# Reading an antibody interface with an Aeromonas DUF413 protein

The target, a DUF413 domain-containing protein from Aeromonas: MDKPLHLVLAHRRELKKVFHADVKLIGFSRKEKEQLEKYGAWMQALASGLLQPYTQEQQRFIDVTKEIEVPISAFETLWVKYVHSVNMHKQSETKKIMGVVSKGILSYEQLQAIVDNFSKFSFSDDEKKKIQDQMKYERELLQLDNTKVRVLSIYRGSVE

The starting antibody Fv: VH: EVQLVQSGAEVKMPGESLKISCEVSGYNFADLLIGWVRQMPGKGLEWMGIILVDNSETRYSPSFQGQVTISADKSISTAYLQWSSLKASDTAMYYCTREPAYPIDLDDDDENVTYWGQGTLVTVSS VL: AIQLTQSPSSLSASVGDRVTITCRASQGVKNAIAWYQQKPGKAPKLLIYDASNLYRGVPSRFSGSGFGTDFTLTISSLQPEDFAIYYCQQDYDLPYTFGQGTRVEIK

A model of the two together, with the target as the first chain:
Amino acid sequence: MDKPLHLVLAHRRELKKVFHADVKLIGFSRKEKEQLEKYGAWMQALASGLLQPYTQEQQRFIDVTKEIEVPISAFETLWVKYVHSVNMHKQSETKKIMGVVSKGILSYEQLQAIVDNFSKFSFSDDEKKKIQDQMKYERELLQLDNTKVRVLSIYRGSVE
Amino acid sequence: EVQLVQSGAEVKMPGESLKISCEVSGYNFADLLIGWVRQMPGKGLEWMGIILVDNSETRYSPSFQGQVTISADKSISTAYLQWSSLKASDTAMYYCTREPAYPIDLDDDDENVTYWGQGTLVTVSS
Amino acid sequence: AIQLTQSPSSLSASVGDRVTITCRASQGVKNAIAWYQQKPGKAPKLLIYDASNLYRGVPSRFSGSGFGTDFTLTISSLQPEDFAIYYCQQDYDLPYTFGQGTRVEIK
């Protein structure tokens, strides 16, 4: 691979960034946390396509992040472990939220907060639509409540 | 072990040419950035420029652009700093430095830091 | 170019004193600051890299801190061998630059 100086310098700038993990790093050693802090921004920039690779090892790292290759190197293994931890956290939080949404007890404001933070979770398109539809329903109830009694809320709870 | 061994002290006249060397061991030379730093007598450190050894691309500090040439020979793991015409104001200690172009080992951060040569004293007297 | 200004330019201290040297960058350099110790006639020796990481073999009385524009090198208890000139350097962007140096002298 060609190693143009401007590309080498772009990589080095990412290596000077401190990485802040998106989630609490449960199951990571102190050394692994320090390694993520130091190298995480650079690994993320490679994985996202912000940085082009200029070594075969960097290209291989990218291929691992796309699940084309199995992780072998220490960088590849650490990043895969981190991404897996992020995905498991998102899945756990998504499941909790869908359980509460399904009960129909969230206010319009609470549903809006979920919608505003969709990127922090792993909602499917169907789940996103369900939340948005529930939010529209709660908005309609607020408009009716301004001019009428809360009869519609009671009927929604009764229907099950 | 990483070592940078520089060529010996030089005593020159103004207008003469000079090429000083920095031999690097203990690492893959092609994967290095080699820098040069000037220290005038009694003064601080001044970064002069770098070379990416693999493709010989250079960047110079504006103060040194056009004043010196940085080069490298991969076959003998050696970097060079050269002048076509020395001035008395070039009297200084010159250090070479090396750093990896990219992280080599996740578990050994000490391989990723900058190492320094012992210095080459260049004296230019009229 | 990114200018680095060290304070103070010189100081006198006694063995056992706590010494603090600051380095201020003219623009943000994240954690891309190294600290060097230089004794007469010798090459600079690395003390701290990436603002706060102690290089292997450097005594634990040395520590570094800072992010962005303001950085500090601290010697918790000055020893006789610590009398030297100290430099900060940024390696965030080209051209790399050094501070003007801080001379630490015995009182």

The largely helical site mixes basic residues, including Lys3, Arg12, Arg13, Lys16 and Lys38, with nonpolar surfaces around Leu5 and around Leu15, Tyr39, Trp42 and Phe75. Binder residues are marked VH or VL, unmarked residues belong to the target, and numbering is sequential along each chain. All structures and binding changes here come from computation, not experiment.

Each variant is built on and compared with the parent, the best design so far.

## Around Arg12, Leu5 and Lys16

Does VH Leu33His strengthen the binder's hold on the target?

Result: No, predicted binding gets far weaker. The leucine in CDR-H1 rests against Arg12, whereas the histidine variant cannot be placed reliably on the target. A polar ring may be a poor substitute for aliphatic packing here.

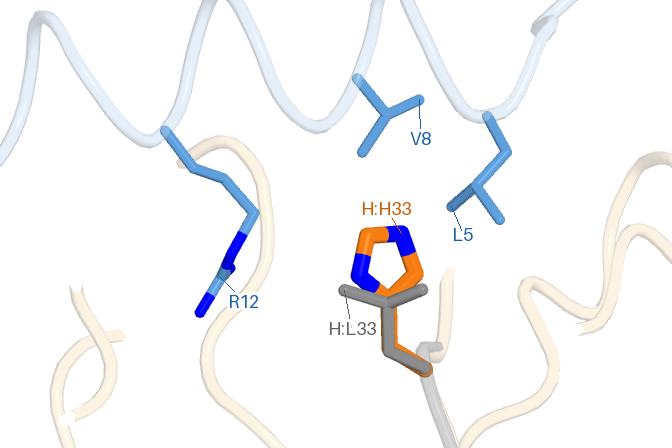
VH Leu33His laid onto the parent's pose, with the old side chain gray, the new one orange, and target Leu5, Val8 and Arg12 blue. Each close-up shows one of several predicted models, with close polar atoms joined by dashes; some don't hold up in repeat predictions, and the text doesn't count them.

Should we expect VH Thr58Phe to boost binding?

Result: No, expect essentially no change. Both threonine and phenylalanine only graze Leu5 from this CDR-H2 position, so the added ring apparently finds little to cover.

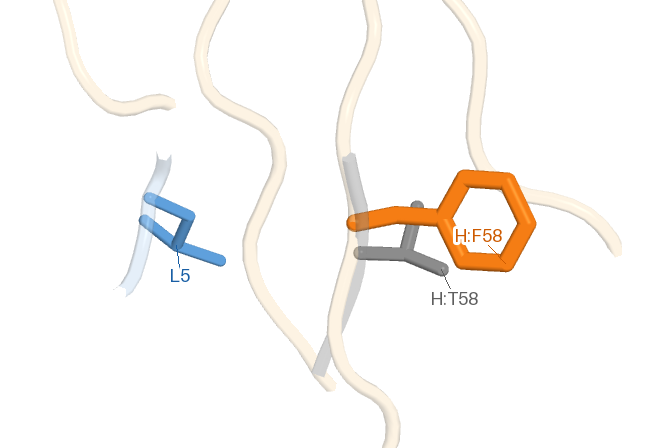
VH Thr58Phe with target Leu5.

Is VL Ala32Asp neutral as far as binding goes?

Result: No, it is predicted to be detrimental. The CDR-L1 alanine lies against Lys16, and with aspartate no dependable pose emerges. An acid beside a lysine sounds attractive, but Lys16 already pairs with VL Asp50 and VL Asp91, and another carboxylate may crowd them.

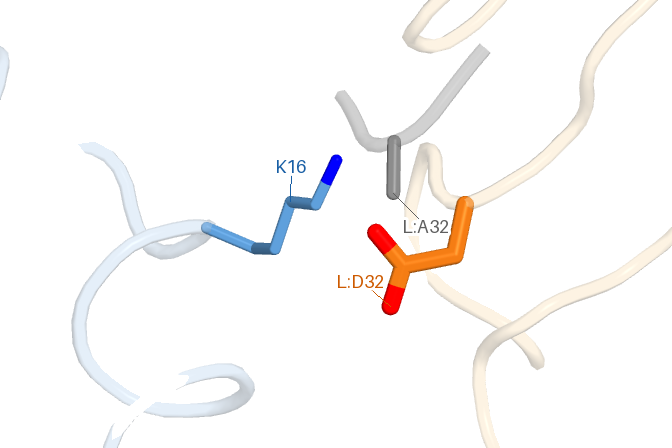
VL Ala32Asp with target Lys16.

## Across the heavy-chain loops

Does VH Leu33Ile + VH Asp54Asn + VH Asp109Leu tighten the binder's grip?

Result: No, modelled binding is much weaker. In the parent, these residues meet Arg12, Lys3 and Lys38 respectively, with VH Asp109 forming a salt bridge to Lys38 and a hydrogen bond to Tyr39. Leucine's side chain can make neither bond, but the variant's pose is uncertain and no single replacement can be blamed.

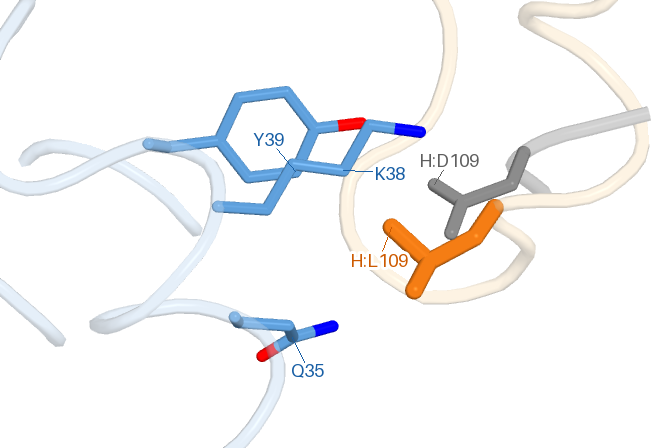
VH Asp109Leu with target Gln35, Lys38 and Tyr39.

Should we expect a boost from VH Glu57Leu + VH Glu99Arg + VH Tyr102Gly?

Result: No, expect a steep decline. In the parent, VH Glu57 hydrogen-bonds to the Leu5 backbone, VH Glu99 pairs with Arg12, and VH Tyr102 leans on Tyr54 and Thr55. The variant has no trustworthy pose. Repulsion between the new arginine and Arg12 is plausible, though it is not tested alone.

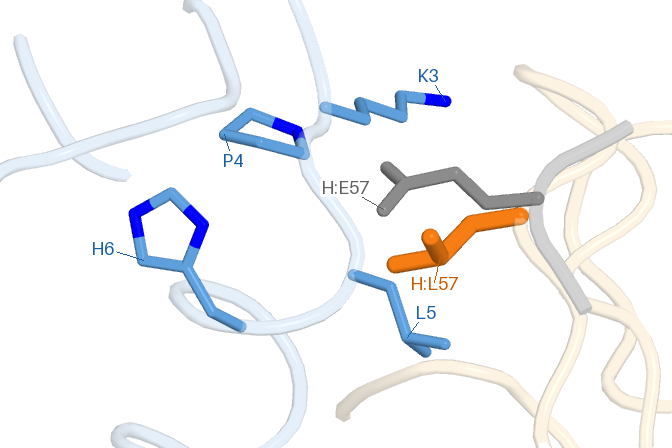
VH Glu57Leu laid onto the parent's pose, with target Lys3, Pro4, Leu5 and His6.

## CDR-H3 and its surroundings

Is VH Glu99Asp a neutral change?

Result: No, it is predicted to be beneficial, and this variant becomes the parent. Glutamate packs against Arg12 and forms a salt bridge with it, while the shorter aspartate hardly reaches it. Arg12 now pairs with VL Asp91, which suggests that shortening the side chain frees it for another partner.

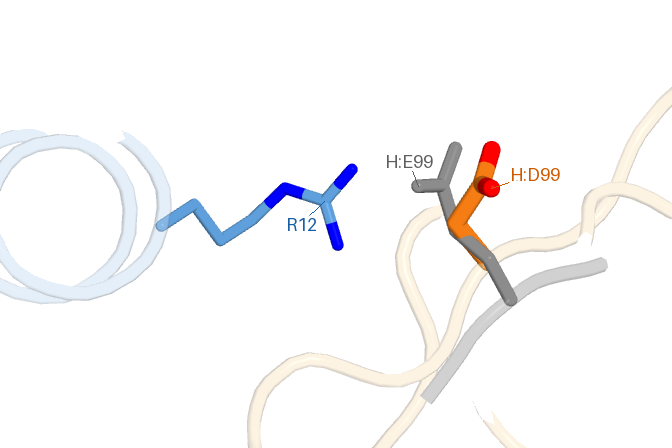
VH Glu99Asp with target Arg12.

Does VH Asp99Thr strengthen the hold on the target?

Result: Yes, computed binding strengthens, and the threonine is carried forward. Like aspartate, it only brushes Arg12, but the pose shifts. VH Tyr102 gains packing with Lys3 and Val8, and VH Pro103 with Arg12. Meanwhile VH Leu33 loses its packing with Arg12, and Lys3 loses its salt bridge to VH Asp31 and its packing with VH Leu52. A compact, uncharged residue may let the loop settle better, although this exchange of contacts does not clearly explain the gain.

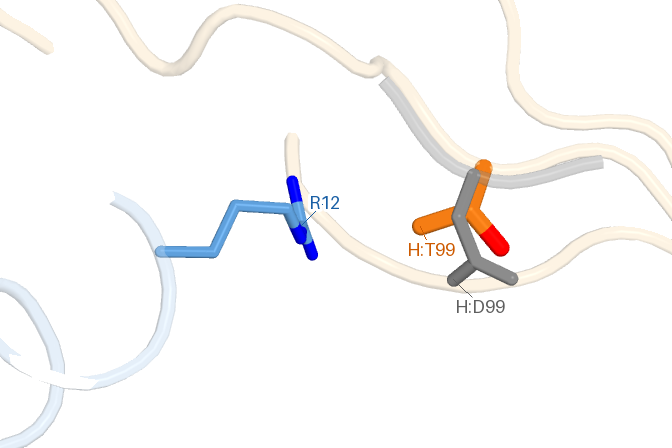
VH Asp99Thr with target Arg12, the old binder laid onto the new pose.

Should we expect VH Asp105Ser + VH Glu111Val + VL Lys30Glu to boost binding?

Result: Yes, a boost is predicted, and all three pass into the parent. Neither original VH acid has a steady target contact. VH Ser105 now skims Tyr39 and Phe75, while VH Val111 packs against Tyr39 and hydrogen-bonds through its backbone to Arg12. VL Lys30 sits against the like-charged Lys17, which the glutamate touches only lightly.

Elsewhere, VH Tyr102 trades Lys3 and Val8 for Thr55, VH Pro103 leaves Arg12, VH Asp54 meets Lys3, and the VH Ala101 backbone bonds to Tyr54. Added nonpolar packing and reduced repulsion may both help, but their shares cannot be separated.

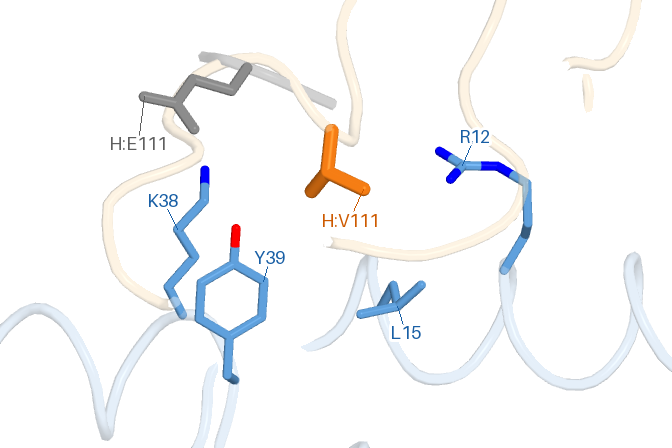
VH Glu111Val with target Arg12, Leu15, Lys38 and Tyr39, the old binder laid onto the new pose.

## Facing Tyr54 and Lys38

Is VH Tyr102Phe neutral for binding?

Result: Yes, it is predicted to be neutral, and the parent stays. Either ring lies against Tyr54 and Thr55, so the hydroxyl seems to add little.

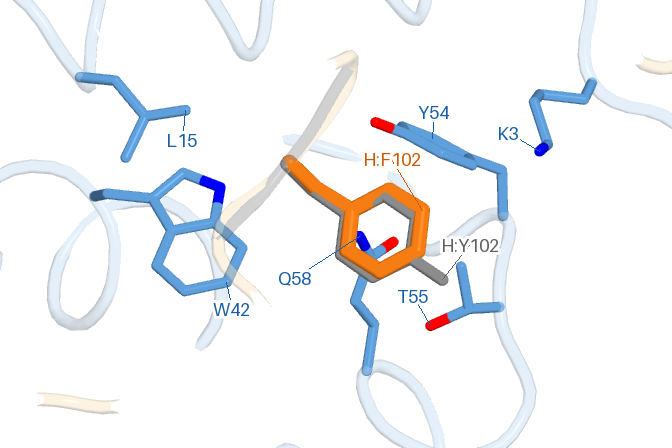
VH Tyr102Phe with target residues including Tyr54 and Thr55.

Does VH Glu57Lys + VH Pro100Arg + VH Tyr102Ser strengthen binding?

Result: No, predicted binding stays roughly level, and the parent is kept. VH Lys57 retains the packing against Leu5 but loses the hydrogen bond. VH Arg100 preserves proline's backbone bond to Arg12. VH Ser102 exchanges ring packing for glancing contact with Leu15, Tyr54 and Gln58. VL Tyr96 gains packing with Leu9, while VH Leu52 and VH Arg59 lose theirs around Leu5. Gains and losses may cancel.

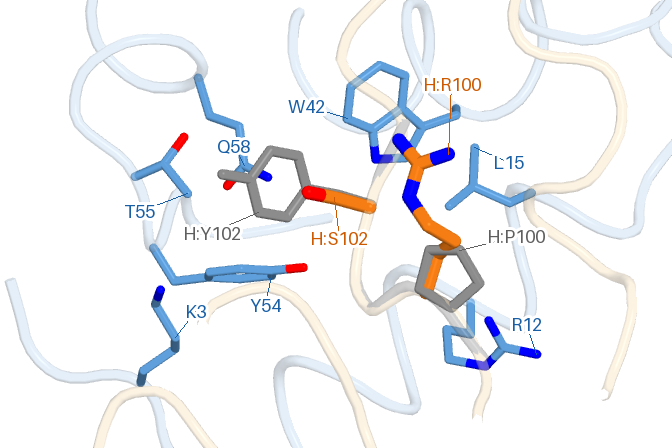
VH Tyr102Ser + VH Pro100Arg with target residues including Arg12, Leu15, Tyr54 and Gln58.

Should we expect a gain from VH Arg59Asn + VH Leu106Thr + VH Asp109Trp?

Result: No, expect about the same binding, and none is retained. VH Asn59 scarcely reaches Leu5, where arginine packs, but VL Leu94 picks up that contact. VH Thr106 keeps leucine's contacts with Gln35, Ala74 and Phe75, loses Leu78, and adds a hydrogen bond to Gln35. VH Trp109 swaps a backbone bond to Lys38 for packing along Glu34, Gln35 and Lys38. New contacts need not bring a net gain.

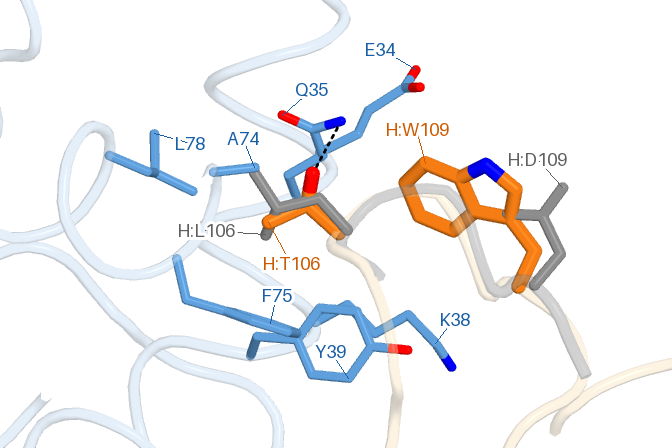
VH Leu106Thr + VH Asp109Trp with target residues including Glu34, Gln35, Lys38, Ala74 and Phe75.

Is VH Asp109Gly a neutral replacement?

Result: Yes, it is modelled as neutral, leaving the parent unchanged. In this parent, the aspartate bonds to Lys38 through its backbone, without the starting design's salt bridge. Glycine makes only faint contact there, so the side chain appears dispensable in this setting.

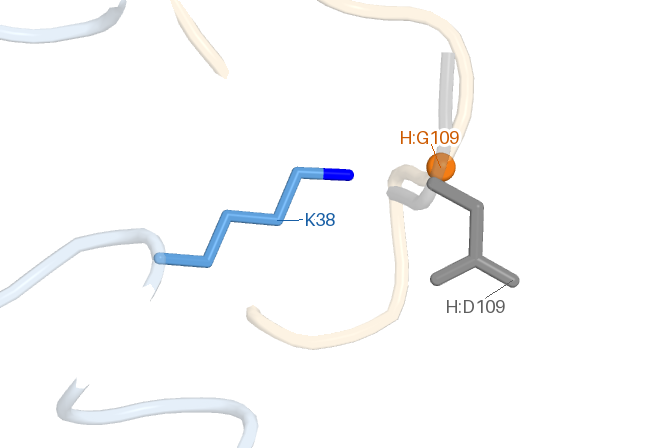
VH Asp109Gly with target Lys38.

## CDR-L3 at Arg13

Does VL Tyr92Leu strengthen the binder's hold?

Result: No, computed binding hardly moves, and the tyrosine stays. Both residues rest against Arg13, although the backbone hydrogen bond to it disappears with leucine. Packing may be sufficient here.

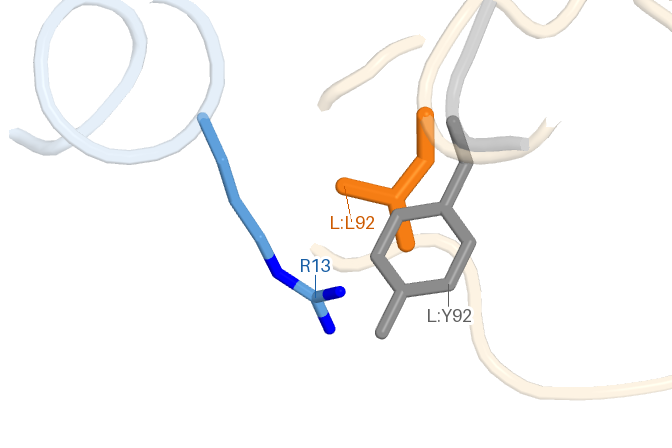
VL Tyr92Leu with target Arg13.

Should we expect VL Asp93Asn to boost binding?

Result: No, expect little change, so the parent stands. The salt bridge to Arg13 becomes a hydrogen bond, suggesting that a neutral polar partner serves about as well.

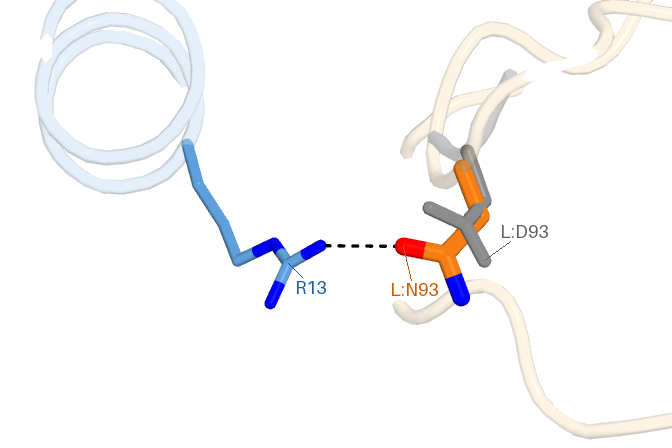
VL Asp93Asn with target Arg13.

## The whole interface

The best design carries VH Glu99Thr + VH Asp105Ser + VH Glu111Val + VL Lys30Glu and is predicted to bind far better than the start, with a confidently modelled interface.

Its sequence: VH: EVQLVQSGAEVKMPGESLKISCEVSGYNFADLLIGWVRQMPGKGLEWMGIILVDNSETRYSPSFQGQVTISADKSISTAYLQWSSLKASDTAMYYCTRTPAYPISLDDDDVNVTYWGQGTLVTVSS VL: AIQLTQSPSSLSASVGDRVTITCRASQGVENAIAWYQQKPGKAPKLLIYDASNLYRGVPSRFSGSGFGTDFTLTISSLQPEDFAIYYCQQDYDLPYTFGQGTRVEIK

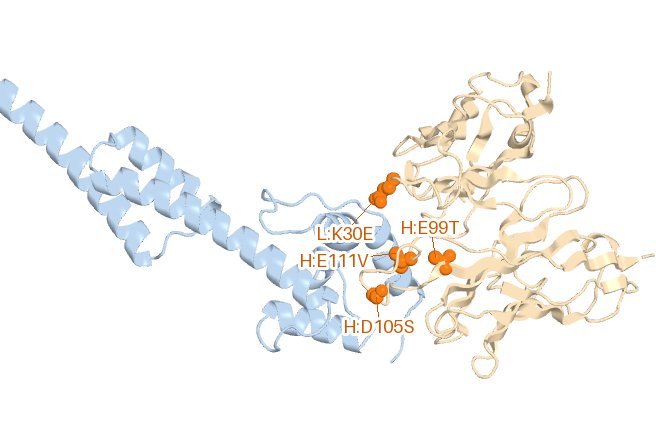
The final complex, target pale blue and binder pale orange, with side chains that differ from the start as orange spheres.

What does this target want? The predictions favor a CDR-H3 that covers its nonpolar patch, with VH Pro103 against Leu15, Tyr39, Trp42 and Phe75, supported by VH Leu106 and VH Val111. Aliphatic VH Leu33, VH Leu52 and VL Leu94 cover Leu5, Val8 and Leu9 between them. Acids meet the lysines: VH Asp31 at Lys3, VH Asp107 at Lys31, and VL Asp50 and VL Asp91 at Lys16. Most of these roles rest on the modelled structure alone.

Near Arg12, the predictions favor threonine over either acid at VH 99, with hydrogen bonds coming from VH Asn112 and the loop's backbone. VH Ser105, VH Val111 and VL Glu30 are favored as a set. In the best design, VH 102, VH 109, VL 92 and VL 93 allow some variety.

The predictions argue against histidine at VH 33, aspartate in place of the small VL Ala32 and, less certainly, arginine at VH 99. Even on this basic surface, they favor an acid only where it appears to have both room and a partner.